# Substitutions in a minibinder against ribosomal RNA large subunit methyltransferase H

The target is ribosomal RNA large subunit methyltransferase H from Parabacteroides distasonis.

Target sequence: MKIGLIVIGKTDAGYFVEAINEYKNRLTHYIPFEMEVIPDIKNVKNLSEAQQKEKEGELILKALQPGDYLVLLDEKGKEFTSMQFSTYLEKKMHTVPKRLVFVVGGPYGFSEAVYKAASEKISLSKMTFSHQMIRLIFIEQIYRAMTILNNEPYHHE

Starting binder sequence: SMEQFQQLGVLAESMGMSNASFVELLRLLLRILRRQARQRGGGEARRLRRYAREIQAVLEEYQRKLRAEQ

Predicted starting complex, target first:
């Protein structure tokens, strides 16, 4: 199994970009990991919320591969502790043969087509956070879960 | 602003991140901010150094929390 993360829009702050890359690099030691950044839709000021969600949804679905197990980061999803998340990932490693794909949606959430394609939903928080913070914290939590599964002591440099 | 890095702590706590893990994340960010500030000049360098000071304050708070757990 490999893990994918699909996000919409680039990370703007250079210090967040570098921190994300550090955790990505650490994570590849444990499991194949890939992050895909879908570019922001041009001329969004001319689109309704529904139109933007539909266009973002089309791009998300186009980024999927046959056999992907799609998990949405969504407010209505299941919440996890770090231990519960490590157990969740371990179960997926036994049941998902190809790619476990997490998606962070755009500002208005997901289209109906994306919800219909999704296998599960998980929640980060009910509070609104910047996309950069969500990406950094979520990648760190995936890395943490992998260190737990490999019984590694808490050592970082 | 200070609020940005305090919000990062709120998100970390809401996701069940341990204080030890968050201290390490803050140390990483602090190291990155200081290095990028050295590589840049003028207003950008000043902004990055201000962020480093803000991260340092949050780091000290969570270091105290971590010690209190022991």
């Amino acid at each position: 199994m490999k893990i994918g993360l699909i996000v919409i829009g680039k990370t703007d702050a250079g210090y967040f970009v570098e921190a994300i890359n550090e955790y990505k690099n650490r994570l590849t030691h444990y499991i194949p990991f890939e992050m895909e950044v879908i570019p922001d839709i041009k001329n969004v000021k001319n689109l309704s919320e529904a139109q933007q969600k539909e266009k973002e949804g089309e791009l998300i679905l186009k980024a999927l591969q046959p056999g992907d197990y799609l998990v949405l980061l969504d407010e209505k999803g299941k919440e996890f502790t770090s231990m519960q998340f490590s157990t969740y990932l371990e179960k997926k490693m036994h049941t998902v043969p190809k790619r476990l794909v997490f998606v962070v949606g755009g500002p208005y959430g997901f289209s109906e087509a994306v919800y219909k394609a999704a296998s599960e939903k998980i929640s980060l928080s009910k509070m609104t956070f910047s996309h950069q913070m969500i990406r950094l914290i979520f990648i760190e939590q995936i890395y943490r879960a992998m260190t737990i599964l490999n019984n590694e002591p808490y050592h970082h440099e | 602003s200070m609020e940005q890095f305090q919000q990062l702590g709120v998100l970390a706590e809401s996701m069940g991140m341990s204080n030890a893990s968050f201290v390490e994340l803050l140390r990483l960010l602090l190291r990155i901010l200081r290095r990028q500030a050295r590589q840049r000049g003028g207003g950008e360098a000043r902004r990055l150094r201000r962020y480093a000071r803000e991260i340092q304050a949050v780091l000290e708070e969570y270091q105290r929390k971590l010690r209190a757990e022991q």

All structures and binding changes described here are computed predictions, and none is a laboratory measurement.

## Helix 2 and the target's aromatic residues

The first candidate, A20→L, leaves predicted binding unchanged. Near the start of the binder's helix 2, alanine has no stable contact with the target, while leucine reaches target Y154. Binder M17 meanwhile loses its contact with target I137, so the gain and the loss may cancel. The starting design remains the running best.

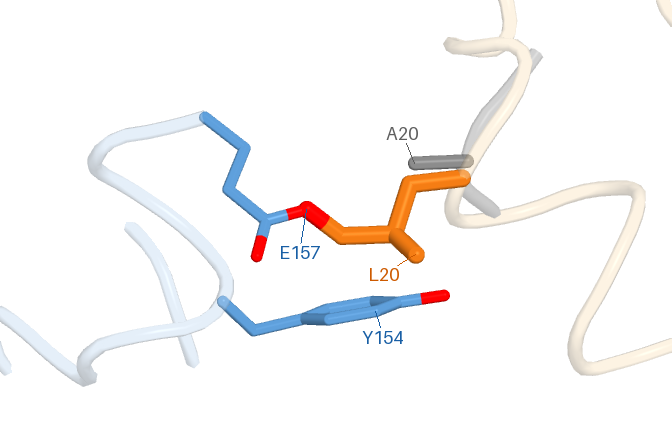
A20→L beside target Y154 and E157, with the old side chain in gray, the new one in orange and target residues in blue. Only one of the repeated predictions is pictured each time, with dashes for its possible hydrogen bonds; the text goes by what most predictions agree on, which may be fewer bonds.

S21→H is expected to make little difference and is not kept. The serine, also in helix 2, hydrogen-bonds to target R144, whereas histidine simply rests against it. The hydrogen bond from binder Q4 to target Y15 disappears too, suggesting that neither bond is essential.

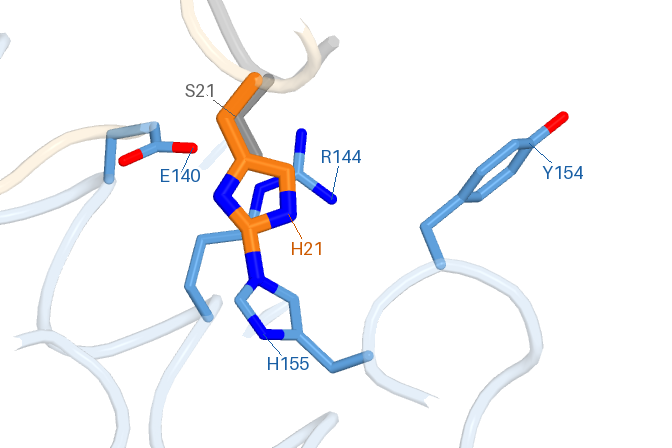
S21→H with target E140, R144, Y154 and H155.

With L33→V, predicted binding is improved. Farther along helix 2, both leucine and valine lie against target Y15, so the contacts do not explain the gain. The shorter hydrophobic side chain may fit more comfortably beside the ring. This candidate becomes the running best, and V33 is carried forward.

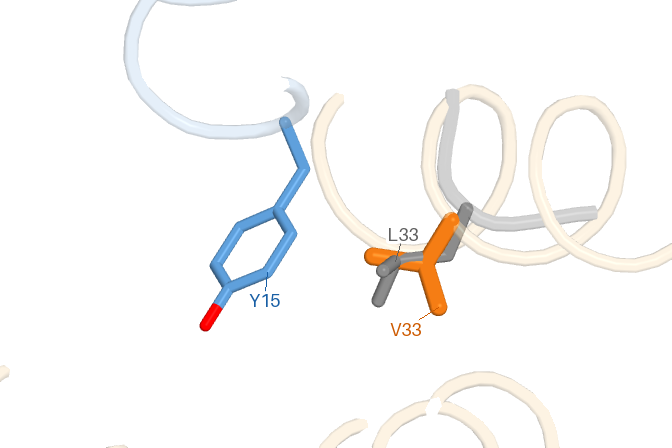
L33→V next to target Y15.

L28→H is expected to hurt binding badly. In the middle of helix 2, leucine fits against target A19, E22 and Y23. Histidine keeps only E22, to which it adds a hydrogen bond. Binder M17 also parts from target Q141, and binder L29 from target L136. The new polar bond appears to be a poor exchange for nonpolar packing along this target helix, and L28 stays.

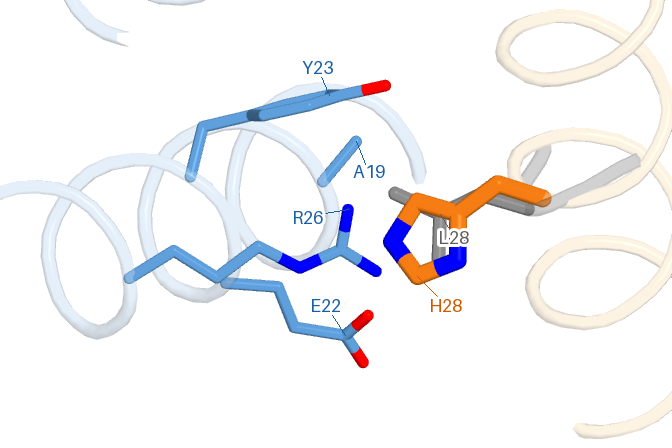
L28→H among target A19, E22, Y23 and R26.

Predicted binding is sharply reduced by L25→K. This helix 2 leucine sits against target Y23, L136 and E140. With lysine, the binder can no longer be placed reliably, so there are no new contacts to interpret. Burying a charge beside a ring and a leucine probably costs more than pairing with target E140 could repay. The running best keeps L25.

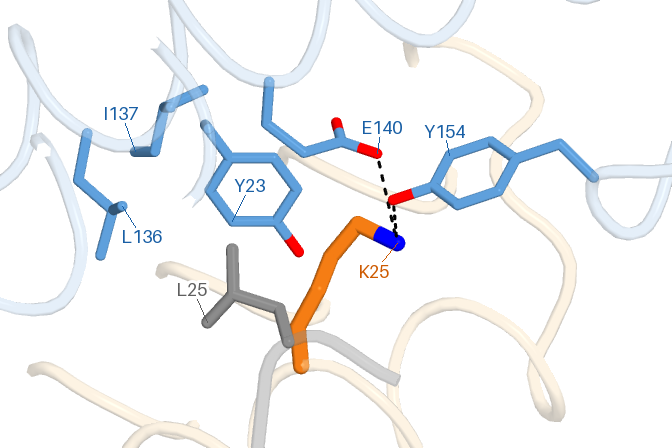
L25→K with target Y23, L136, I137, E140 and Y154.

## The binder's loops

E3→T is expected to help. The position lies in the loop at the binder's N-terminus, where neither side chain holds a lasting contact with the target. Elsewhere, binder M17 loses touch with target Q141, which does not account for an improvement. Threonine often caps the start of a helix and might steady helix 1, though that is conjecture. T3 joins V33 in the running best.

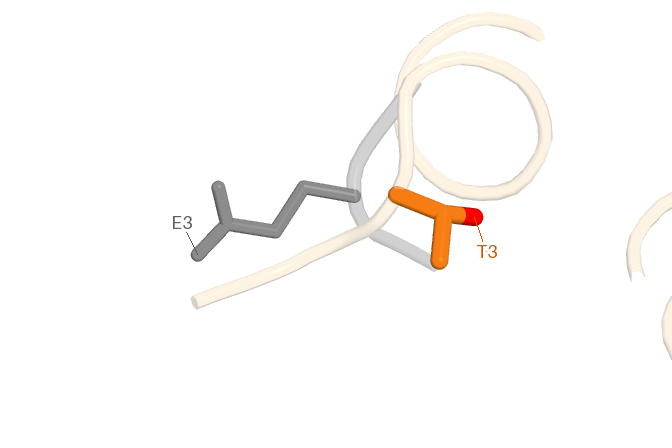
E3→T, with no target residue near enough to be drawn.

For S18→D, predicted binding is about the same. Serine, in the loop before helix 2, only grazes target R144, and aspartate finds no steady partner despite its complementary charge. Instead, binder E24 forms a salt bridge with target R144 and stops packing against target Y154, while binder M17 regains target Q141. These shifts bring no net benefit, so S18 stays.

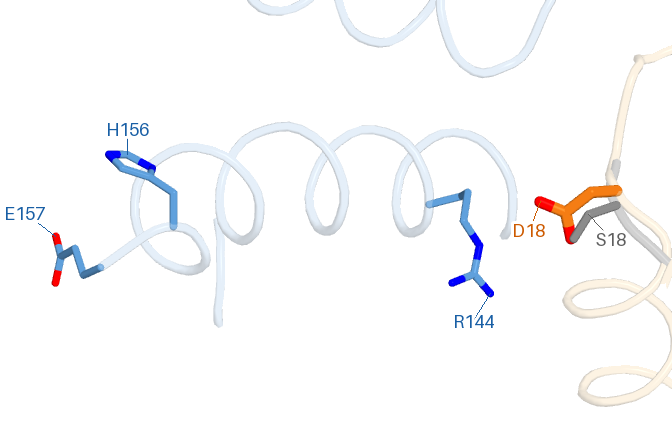
S18→D near target R144, H156 and E157.

## Around target Y15 and M133

The candidate carrying I32→M has reduced predicted binding. On helix 2, isoleucine touches target Y15, E18 and A19, while methionine keeps the first two and misses A19. A compact, branched side chain seems to fill the space over that small alanine better than a long, flexible one. I32 is retained.

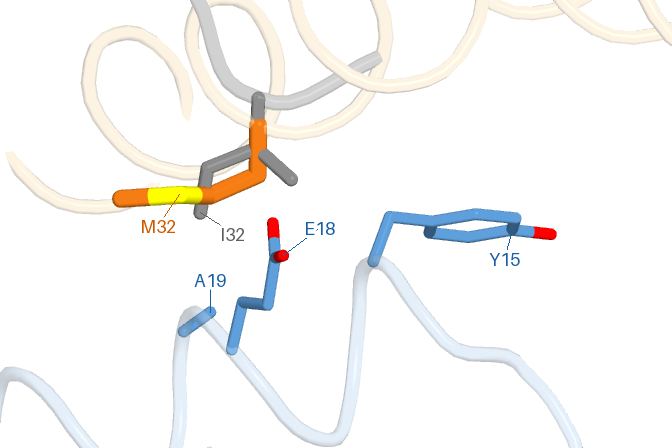
I32→M against target Y15, E18 and A19.

L8→M has no clear effect on predicted binding. In the running best, this helix 1 leucine meets a hydrophobic patch made of target F16, M133 and I137. Methionine gives up I137, and binder L29 loses target L136. The patch apparently tolerates another nonpolar residue of similar size, but the substitution is not adopted.

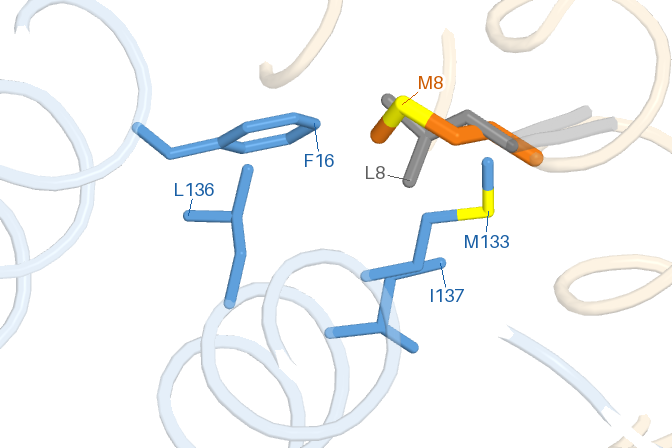
L8→M with target F16, M133, L136 and I137.

Predicted binding also holds level with Y51→H. Either ring reaches from helix 3 to lie against target Y15, which may be why the exchange matters little. Binder E24 again trades its packing with target Y154 for a salt bridge to target R144. The running best keeps Y51.

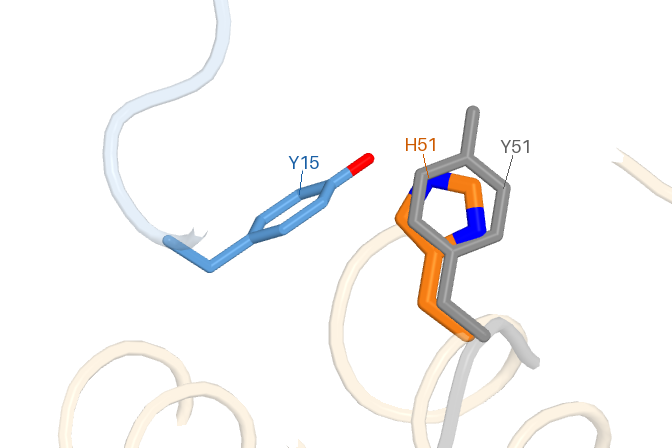
Y51→H beside target Y15.

L8→V is expected neither to help nor to hurt. Although shorter than leucine, valine still touches target F16, M133 and I137, so the patch remains covered. Target Y15 gains packing from binder Q4 and loses it from binder L29, and binder E24 makes the same trade as before. L8 stays in place.

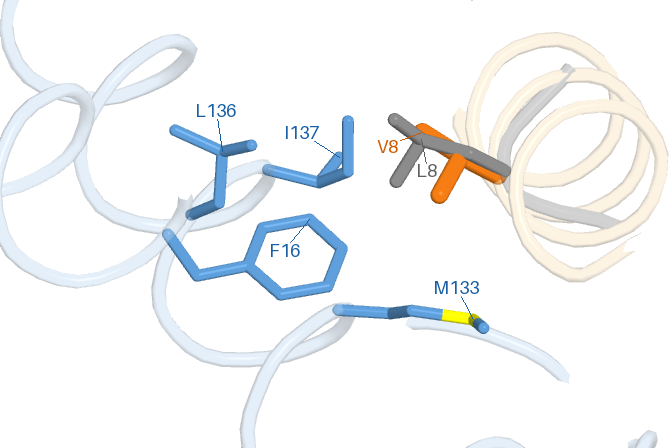
L8→V facing target F16, M133, L136 and I137.

## Helix 1 along target L124 and I137

M15→Y leaves predicted binding essentially unchanged. At the end of the binder's helix 1, methionine contacts target L124, I137 and Q141, and tyrosine keeps all but I137. Binder M17 picks up target Q141, binder Q4 packs against the target's own Y15, and binder E24 again shifts toward target R144. The site seems to accept a ring without rewarding it, and the substitution is set aside.

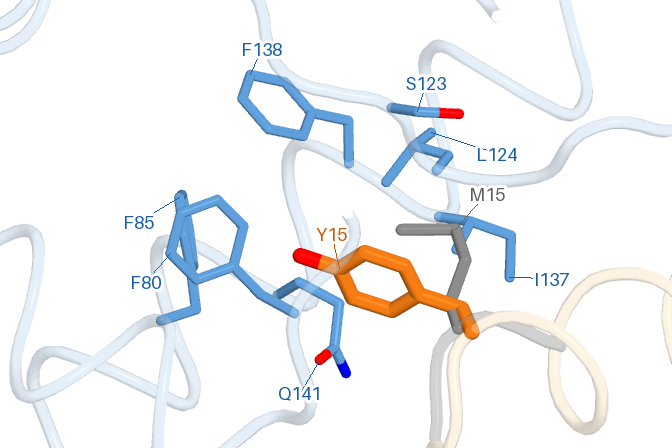
Binder M15→Y amid target residues including L124, I137, F138 and Q141.

With L8→Y, predicted binding is reduced. Tyrosine preserves the leucine's contacts with target F16, M133 and I137 and adds a hydrogen bond to the M133 backbone. However, binder Q7 loses target M133, and binder M17 loses target I137. Since methionine and valine are tolerated here, the bulky, polar-tipped ring may be disturbing the fit of its neighbours. The running best retains leucine.

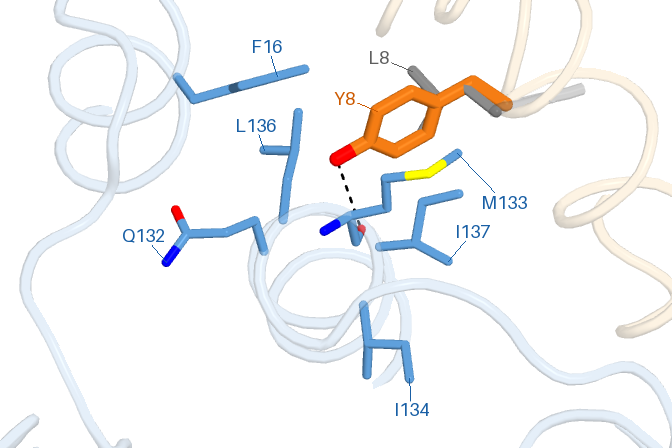
L8→Y surrounded by target residues including F16, M133 and I137.

## The edges and centre of helix 2

E24→P is expected to leave binding much as it is. Glutamate forms a salt bridge with target R26 and both hydrogen-bonds to and leans on target Y154. Proline gives all of this up and merely brushes target Y23. These polar contacts therefore seem to contribute little, and proline may be tolerated because it falls early in the helix. It is not carried forward.

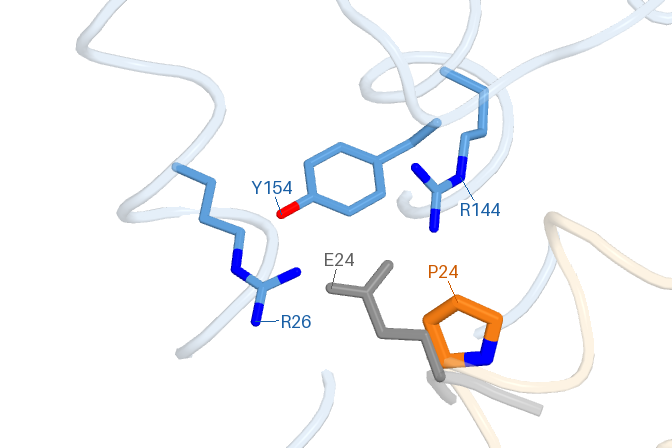
E24→P near target R26, R144 and Y154.

Predicted binding is unchanged by Q36→L. Toward the far end of helix 2, glutamine hydrogen-bonds to target E18 and to the backbone of target G14 and Y15, while resting against Y15. Leucine keeps only that packing, and binder M15 loses target Q141. Exposed hydrogen bonds compete with water, which may explain why they are so little missed. Q36 stays.

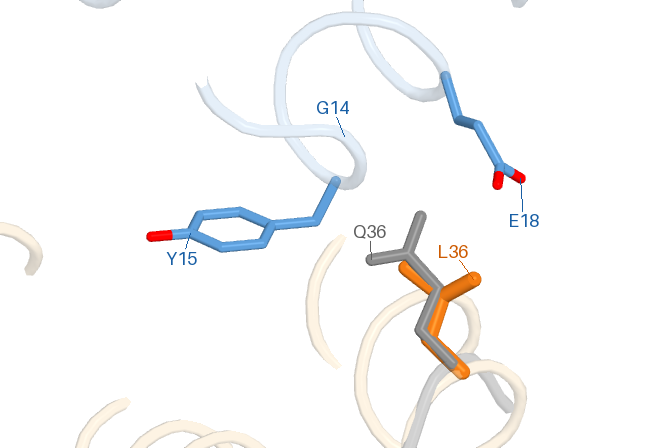
Q36→L with target G14, Y15 and E18.

L29→K is expected to hurt binding severely. Leucine spans target Y15 and L136 from the centre of helix 2, and the lysine candidate yields no trustworthy bound arrangement. As at binder position 25, the likely cause is a charge forced into a hydrophobic part of the interface. L29 is kept.

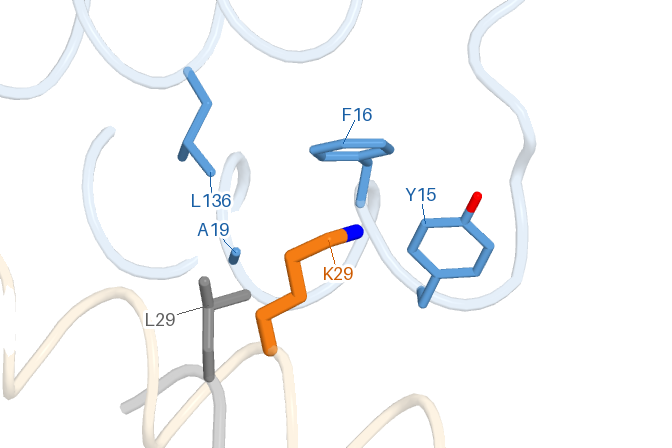
L29→K among target Y15, F16, A19 and L136.

## The end of helix 1 and the target's L124 loop

With M15→A, predicted binding is improved. Alanine gives up the methionine's contacts with target I137 and Q141 but still touches target L124, and the two backbones now share a hydrogen bond. Binder S14 gains target S125, while binder V10 loses target M127. A small side chain may let the end of the helix settle closer to this target loop, forming a bond seen with neither methionine nor tyrosine.

Binder M17 also regains target Q141, and binder E24 pairs with target R144. Both shifts occur in neutral candidates too, so they are weaker explanations. A15 enters the running best.

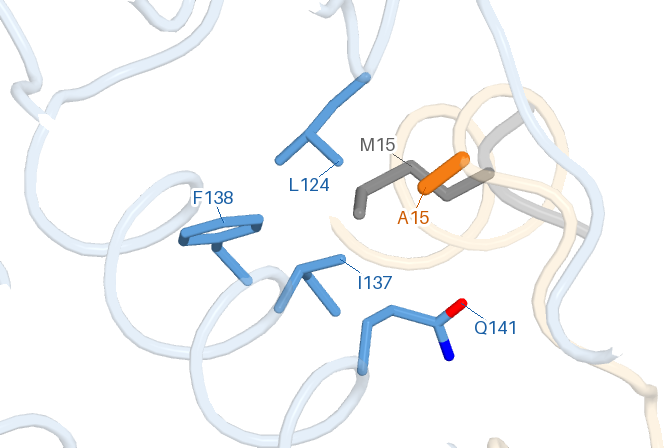
M15→A with target L124, I137, F138 and Q141.

## The whole interface

The best design overall is E3→T/M15→A/L33→V. Its predicted binding is greatly improved over the start, and its interface is modelled with confidence.

Final binder sequence: SMTQFQQLGVLAESAGMSNASFVELLRLLLRIVRRQARQRGGGEARRLRRYAREIQAVLEEYQRKLRAEQ

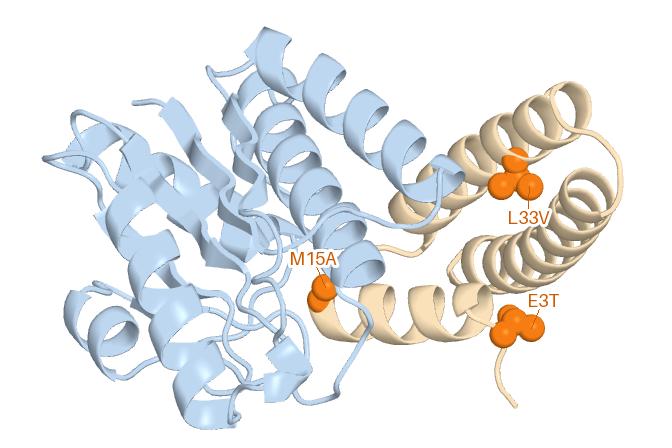
The final complex, with the target in pale blue, the binder in pale orange and the side chains of E3→T/M15→A/L33→V as orange spheres.

The predictions favor a hydrophobic stripe on the binder's helix 2, where L25, L28, L29 and I32 cover target Y15, A19, Y23 and L136. Beside target Y15, valine is preferred to leucine at binder position 33. On helix 1, position 8 suits a moderately sized nonpolar residue, with leucine, methionine and valine about equal. Binder position 15 does best with alanine, probably because its backbone can then meet target L124. Away from the interface, threonine is favored over glutamate at binder position 3.

Binder positions 18, 20, 21, 24, 36 and 51 each tolerate the substitution tried, and an extra contact or hydrogen bond is no guarantee of better predicted binding. The choices to avoid lie in the binder's hydrophobic face: lysine at 25 or 29 and histidine at 28 above all, followed by methionine at 32 and tyrosine at 8.